Tuning an antibody against Enhancer of rudimentary homolog

The starting design is an antibody Fv whose heavy chain (HC) and light chain (LC) sit across helices and strands of the target, Enhancer of rudimentary homolog.

Target: MSHTILLVQPTKRPEGRTYADYESVNECMEGVCKMYEEHLKRMNPNSPSITYDISQLFDFIDDLADLSCLVYRADTQTYQPYNKDWIKEKIYVLLRRQAQQAGK

Starting design: VH: QVQLVQSGAEVKKPGSSVKVSCKASGYTFTGYNYHWVRQAPGQGLEWIGVIDPLDGETAYNQKFKGRATITADKSTSTAYMELSSLRSEDTAVYYCARVPQQITEDSGANIVWGQGTLVTVSS VL: QIQLTQSPSSLSASVGDRVTITCSASSSVISLYWYQQKPGKAPKAWIYKASNLASGVPSRFSGSGSGTDYTLTISSLQPEDFATYYCQQGLLFIMTFGGGTKVEIK

Predicted structure:
Amino acid sequence: MSHTILLVQPTKRPEGRTYADYESVNECMEGVCKMYEEHLKRMNPNSPSITYDISQLFDFIDDLADLSCLVYRADTQTYQPYNKDWIKEKIYVLLRRQAQQAGK
Amino acid sequence: QVQLVQSGAEVKKPGSSVKVSCKASGYTFTGYNYHWVRQAPGQGLEWIGVIDPLDGETAYNQKFKGRATITADKSTSTAYMELSSLRSEDTAVYYCARVPQQITEDSGANIVWGQGTLVTVSS
Amino acid sequence: QIQLTQSPSSLSASVGDRVTITCSASSSVISLYWYQQKPGKAPKAWIYKASNLASGVPSRFSGSGSGTDYTLTISSLQPEDFATYYCQQGLLFIMTFGGGTKVEIK
């Protein structure tokens, strides 16, 4: 379990910068997915459910002006920054594991 | 300088296990992920799995779940891959590869491969 | 599991020819990489994130594509380009390889 700080800049405007923190990397990745899901709900308020494929999520992430996270590393007692590409691959692995678990 | 040195070739009988080592030197071991990839004679590359040595998190190709075990020893800067219940089709060169935890603009992937370990399974 | 299909499985071409190999994915990939492998050697990273040449790769190589369809192109084939080329998706916590394309020089 690694304390993880998510840093988000939705557009080029710096006043829109925000952050959230999580108790683990996986919780942070779930938080990114939820951020996209809330975006979809706002864009489709009359839809009874939200569905998307992973490429749509990744397009959303790519359209953010910035997305990164700081992950606590116990061995150095410091926070390591990770970029969009790292976040996308962690999400991919997370969603694949969840899909495999649901199919059981 | 930066090196991954794998253990020597092995000849094994069907039904046995093999454990291949991959010793890192010249850099901070826990700063990277370690993949295992094999290549049967005349065949393509086949991913086995990966370990992050910091927390021991692993992921495996579904084909090898239940037979492959990937571990790391931080005190010796060494990654291991053990494959059990060997069969003749497991004859291959087994590679370890060090992969950066994220891609930067400097030299792209910055992947380092071990020299490979030939494992031959024959009766 | 995502599947990567390379085409062709092998080809022969003359020095100076333009060579194109393709990689098709069963679903959209995170990122696409290309490796060059010569006989008896470990693979070498060749192109990362679909279009970026790895350090030391000659400019006659290029990569393109997005979503599910990717290509590697050699604009003017040279004798040292004899090798097998693999596409690969993922990097950090997953790797999926294509079947490879063997390039032979006539």

Numbering is sequential along each chain, and residues without an HC or LC label belong to the target. HC CDR3 meets the strand residues Arg73, Pro81 and Tyr82, while LC CDR3 lies along the helix carrying Trp86, Glu89, Lys90 and Tyr92. Salt bridges join HC Glu57 to Lys90 and Arg97, and LC Lys49 to Asp85.

All structures and outcomes here are computed predictions about the interface, not measurements. Each trial is compared with the parent, the best design so far.

Trial 1. Problem: What does HC L54R do in CDR2? Solution: It scores below the parent. The leucine rests against Arg73 and Asp75, whereas the arginine variant has no reliable placement. Repulsion from Arg73 may outweigh any attraction to Asp75.

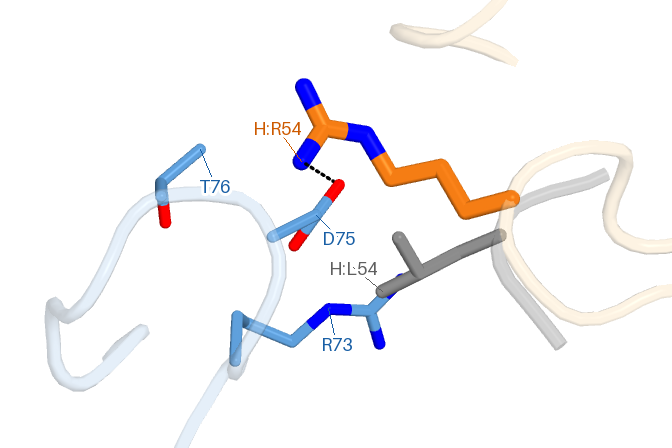
HC L54R beside Arg73, Asp75 and Thr76, with the old side chain gray, the new one orange and target residues blue. The close-ups each come from a single predicted structure, whose polar contacts are dashed; only those that persist from model to model count as bonds in the text.

Trial 2. Problem: How does HC E57D + HC Q101R + HC D106N fare? Solution: The calculation strongly disfavors it, leaving the pose uncertain. HC Glu57 pairs with Lys90 and Arg97, HC Gln101 hydrogen-bonds to Arg73 and Tyr82, and HC Asp106 has no lasting contact. A shortened acid or a positive charge near Arg73 could hurt, but the effects cannot be separated.

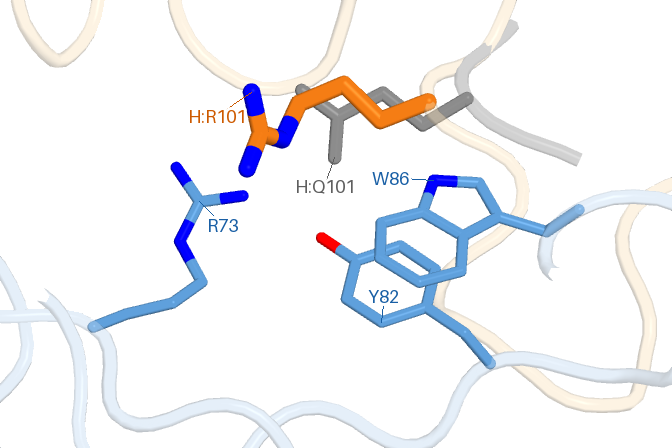
HC Q101R laid onto the parent's pose, near Arg73, Tyr82 and Trp86.

Trial 3. Problem: What about HC Q101Y in CDR3? Solution: It is predicted to impair binding, and no clear pose emerges. The rigid ring may fit poorly where the flexible glutamine hydrogen-bonds to Arg73 and Tyr82.

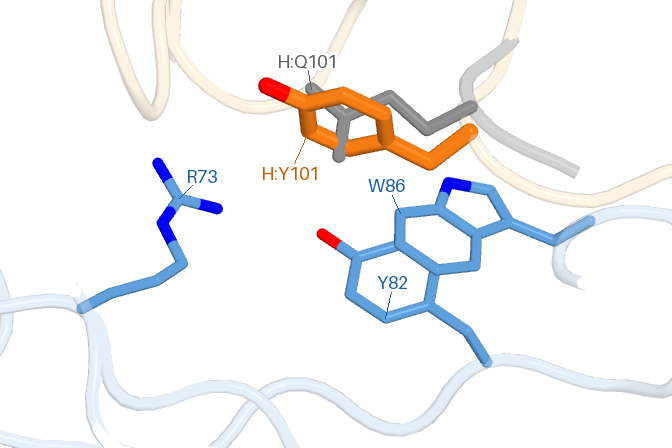
HC Q101Y near Arg73, Tyr82 and Trp86.

Trial 4. Problem: How does an acid, HC L54E, compare with the leucine? Solution: It scores far below the parent, with no dependable pose to replace the packing against Arg73 and Asp75. Either charge here would have a like-charged neighbor, which may explain why both fare poorly.

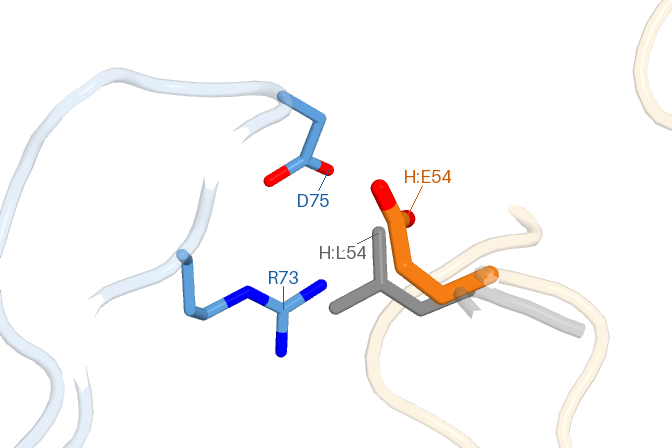
HC L54E laid onto the parent's pose, beside Arg73 and Asp75.

Trial 5. Problem: What follows from LC A54L in CDR2? Solution: It scores above the parent and is carried forward. Neither side chain touches the target consistently, so the contacts do not explain the gain.

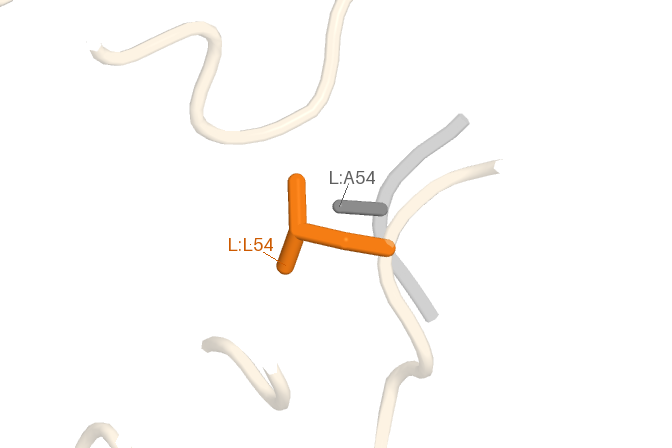
LC A54L, with no target residue close enough to draw.

Trial 6. Problem: What happens with LC F93A in CDR3? Solution: It is computed to be very unfavorable. The phenylalanine lies against Trp86, Glu89 and Lys90, with a backbone hydrogen bond to Glu89. The alanine variant cannot be placed reliably, suggesting that this parent relies on the ring's packing.

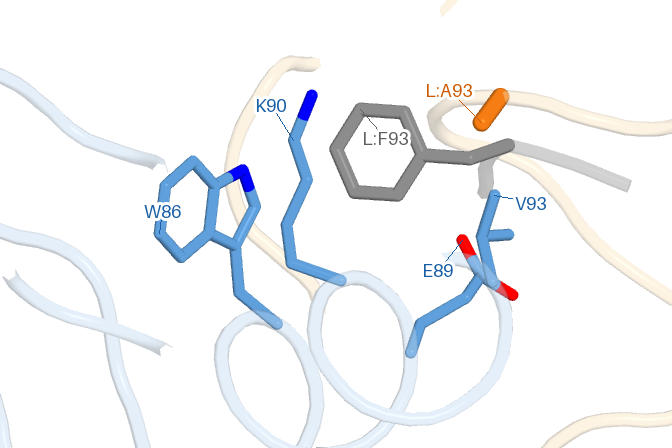
LC F93A among Trp86, Glu89, Lys90 and Val93.

Trial 7. Problem: How does LC F93R + LC I94W compare? Solution: It scores far below the parent, and its pose is unresolved. It replaces both the phenylalanine on the helix and the isoleucine against Tyr92. Arginine near Lys90 or tryptophan's bulk could be responsible.

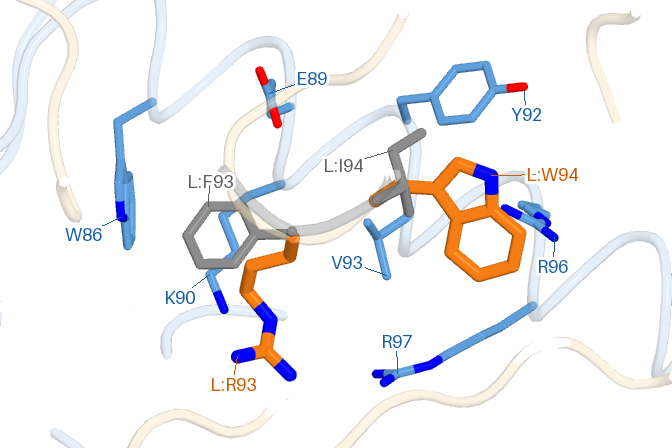
LC F93R + LC I94W laid onto the parent's pose, near Trp86, Glu89, Lys90 and Tyr92.

Trial 8. Problem: What does HC N33Y + HC L54G do? Solution: The calculation favors the pair, and both are kept. In CDR1, HC Tyr33 hydrogen-bonds to Trp86, where asparagine had no steady partner, while HC Gly54 only grazes Arg73 and Asp75. LC Leu92 and LC Phe93 leave Trp86, the latter now meeting Val93. Tyrosine's reach may help, but neither mutation is tested alone.

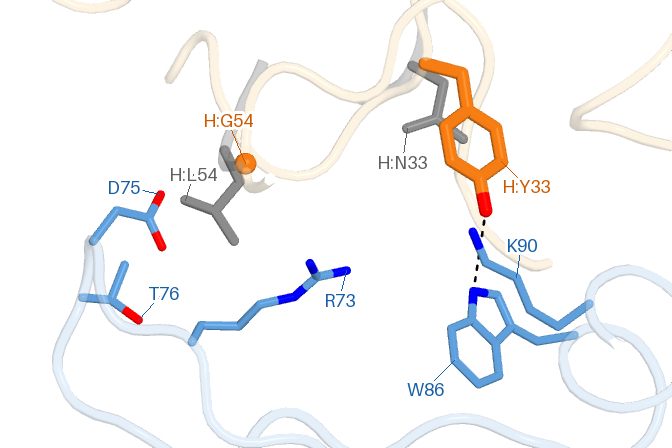
HC N33Y + HC L54G near Arg73, Asp75, Trp86 and Lys90.

Trial 9. Problem: How does LC F93A fare in this parent? Solution: It is strongly disfavored by the calculation. The ring now rests on Val93, and without it no trustworthy pose appears, so it probably still helps seat the loop.

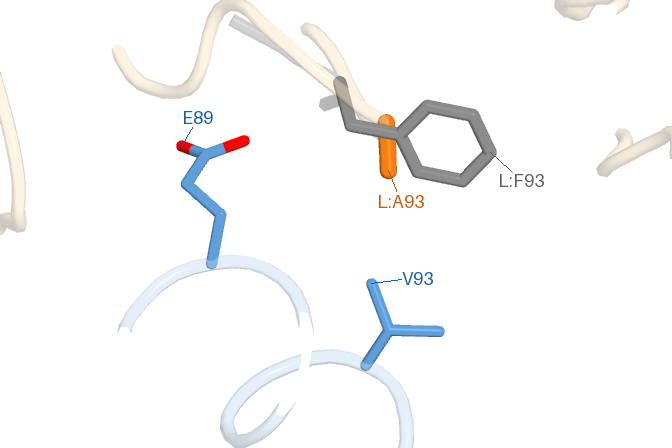
LC F93A beside Glu89 and Val93.

Trial 10. Problem: What about HC D52E + LC F93A + LC I94Y? Solution: The combination is predicted to improve binding and becomes the parent. Where LC Ile94 touched Val93, LC Tyr94 lies along Tyr92, Val93, Arg96, Arg97 and Gln100, with a hydrogen bond to Gln100 and a backbone one to Tyr92. LC Ala93 still meets Val93. HC Glu52 loses aspartate's salt bridge to Arg73 and only brushes Lys90, while HC Tyr33 switches its hydrogen bond from Trp86 to Lys90. The new ring plausibly compensates for the one removed next door, though the mutations share the credit.

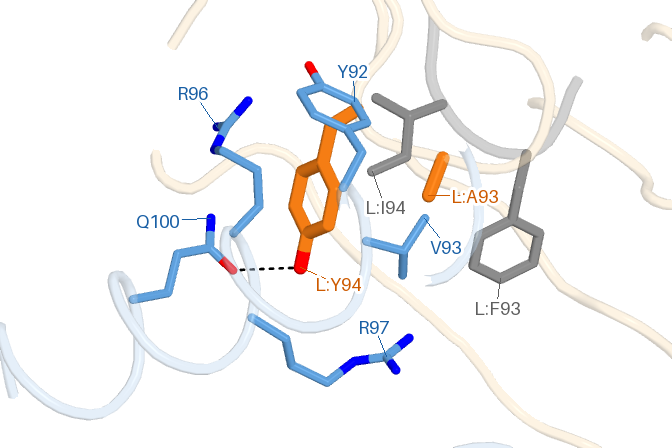
LC F93A + LC I94Y near Tyr92, Val93, Arg96, Arg97 and Gln100, with the old binder laid onto the new pose.

Trial 11. Problem: What comes of LC A93R + LC Y94W? Solution: It is computed to be highly unfavorable, with no settled pose. Alanine against Val93 and the broadly packed tyrosine both give way to larger residues. Crowding or charge repulsion is plausible, but neither mutation can be singled out.

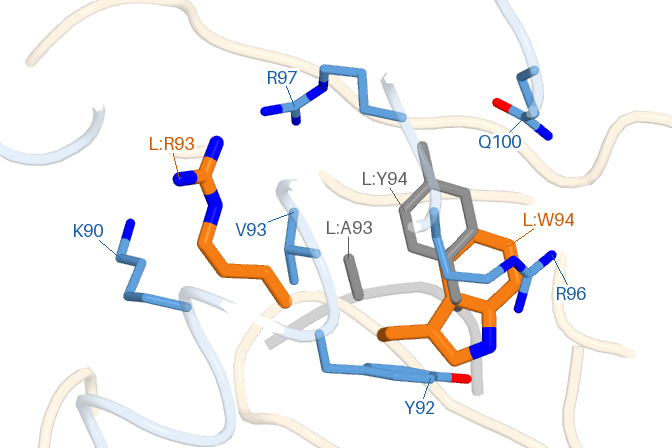
LC A93R + LC Y94W laid onto the parent's pose, near Lys90, Val93, Arg96 and Arg97.

Trial 12. Problem: What does LC Y94L do? Solution: It scores far below the parent. Leucine still meets Tyr92, Val93 and Arg96, but loses Arg97, Gln100 and the hydrogen bonds, and LC Ala93 leaves Val93. Hydrophobicity apparently cannot replace the ring's reach and flat face.

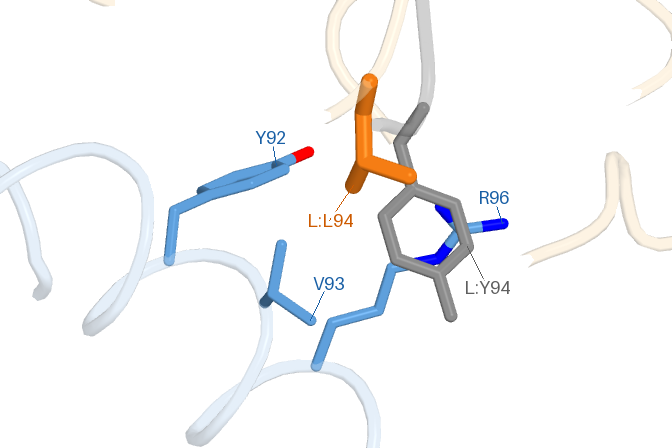
LC Y94L near Tyr92, Val93 and Arg96, with the old binder laid onto the new pose.

Trial 13. Problem: How does HC Q102G fare in CDR3? Solution: It is predicted to impair binding greatly. Glutamine hydrogen-bonds to the backbones of Pro81 and Asn83 and to the Asn83 side chain, while lying against Tyr82 and Trp86. Glycine merely skims Tyr82, and LC Tyr94 also loses Gln100, suggesting that the glutamine steadies the wider interface.

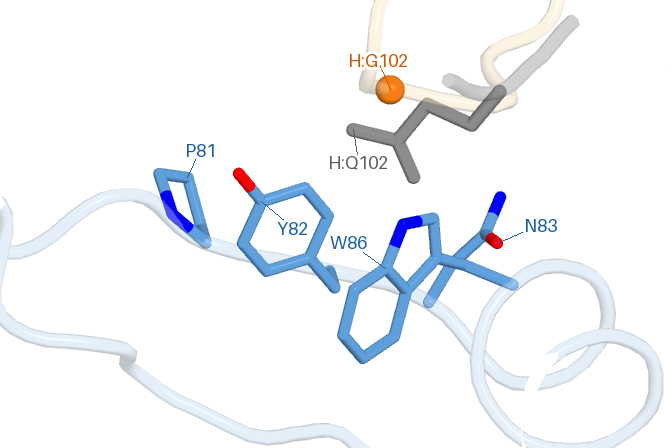
HC Q102G beside Pro81, Tyr82, Asn83 and Trp86.

Trial 14. Problem: What is the effect of LC K49A in CDR2? Solution: The calculation strongly disfavors it. Lysine's salt bridge to Asp85 disappears, and alanine finds no stable contact. HC Gln102 also loses a hydrogen bond to Asn83. The charge pair appears to be an important anchor.

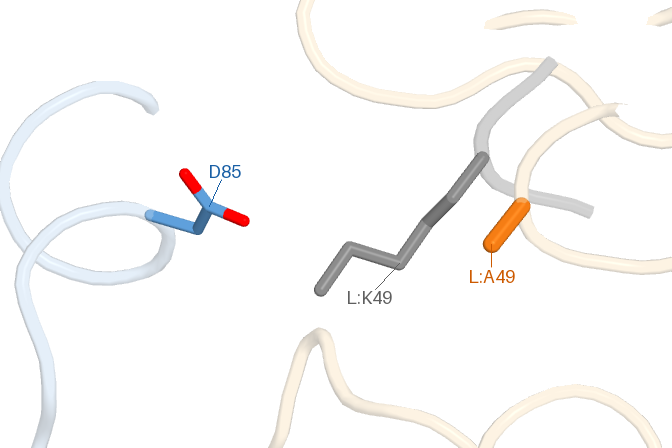
LC K49A beside Asp85.

Trial 15. Problem: How does HC Q102Y compare? Solution: It scores far below the parent and yields no convincing pose. Tyrosine could stack on Tyr82 or Trp86, but cannot copy the amide's hydrogen bonding to Pro81 and Asn83. Together with the glycine result, this suggests a specific polar fit.

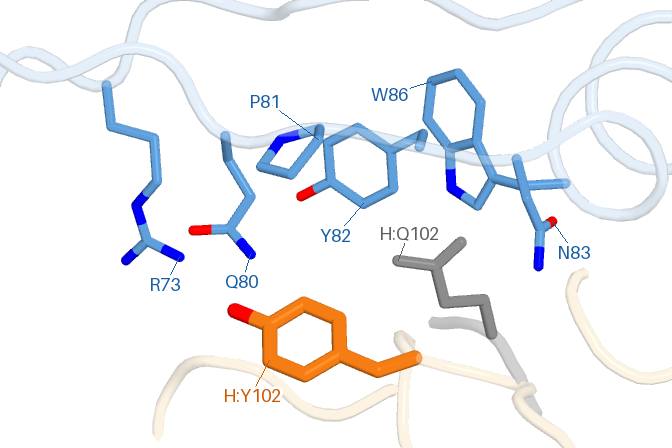
HC Q102Y laid onto the parent's pose, near Pro81, Tyr82, Asn83 and Trp86.

Trial 16. Problem: What happens with LC Y94F? Solution: It scores about level with the parent, so tyrosine stays. Phenylalanine keeps the packing and the backbone bond to Tyr92 but loses the hydrogen bond to Gln100, while HC Glu52 gains a salt bridge to Arg73. The ring seems to matter more than its hydroxyl.

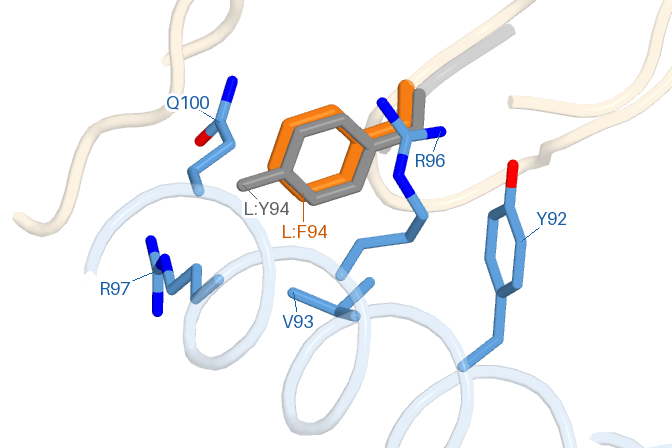
LC Y94F against Tyr92, Val93, Arg96, Arg97 and Gln100.

Trial 17. Problem: What does HC T58L do in CDR2? Solution: It is computed to be favorable and is kept. Both residues hydrogen-bond to Arg97 through their backbone. Neighboring HC Glu57 regains its salt bridge to Lys90, lost in trial 10, so the benefit may be indirect.

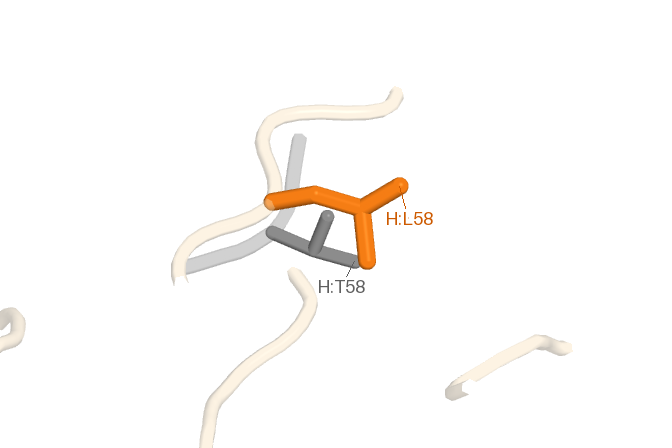
HC T58L, with no target residue near enough to draw.

The best design carries HC N33Y + HC D52E + HC L54G + HC T58L + LC A54L + LC F93A + LC I94Y. It scores far above the start, with a confidently predicted interface.

Final design: VH: QVQLVQSGAEVKKPGSSVKVSCKASGYTFTGYYYHWVRQAPGQGLEWIGVIEPGDGELAYNQKFKGRATITADKSTSTAYMELSSLRSEDTAVYYCARVPQQITEDSGANIVWGQGTLVTVSS VL: QIQLTQSPSSLSASVGDRVTITCSASSSVISLYWYQQKPGKAPKAWIYKASNLLSGVPSRFSGSGSGTDYTLTISSLQPEDFATYYCQQGLLAYMTFGGGTKVEIK

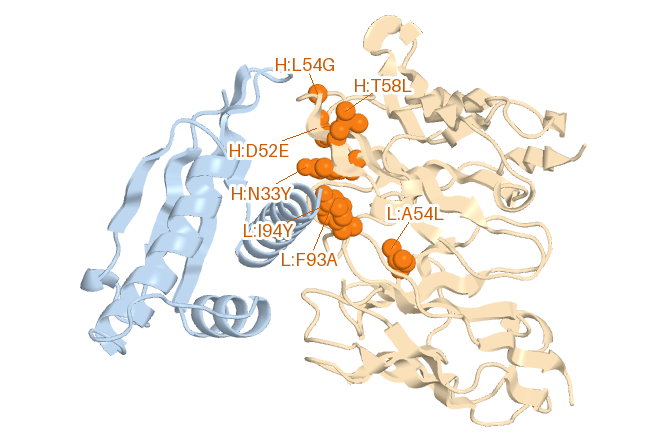
The final complex, with the target pale blue, the binder pale orange and the mutated side chains as orange spheres.

Against this target, the predictions favor tyrosine or phenylalanine at LC 94 to cover the helix from Tyr92 to Gln100, glutamine at HC 102 to hydrogen-bond with Pro81 and Asn83, and lysine at LC 49 to pair with Asp85. They also favor keeping HC Gln101 beside Tyr82. In the final model, HC Tyr33 and HC Glu57 engage Lys90 and HC Glu52 pairs with Arg73, though their separate contributions are untested. Leucines at HC 58 and LC 54 help without making new contacts themselves.

The predictions disfavor either charge at HC 54, tyrosine at HC 101 or HC 102, stripping the side chain from HC Gln102 or LC Lys49, leucine at LC 94, and LC Arg93 together with LC Trp94. Alanine at LC 93 is tolerated only in designs with a ring at LC 94, which suggests keeping an aromatic side chain from this loop against the helix.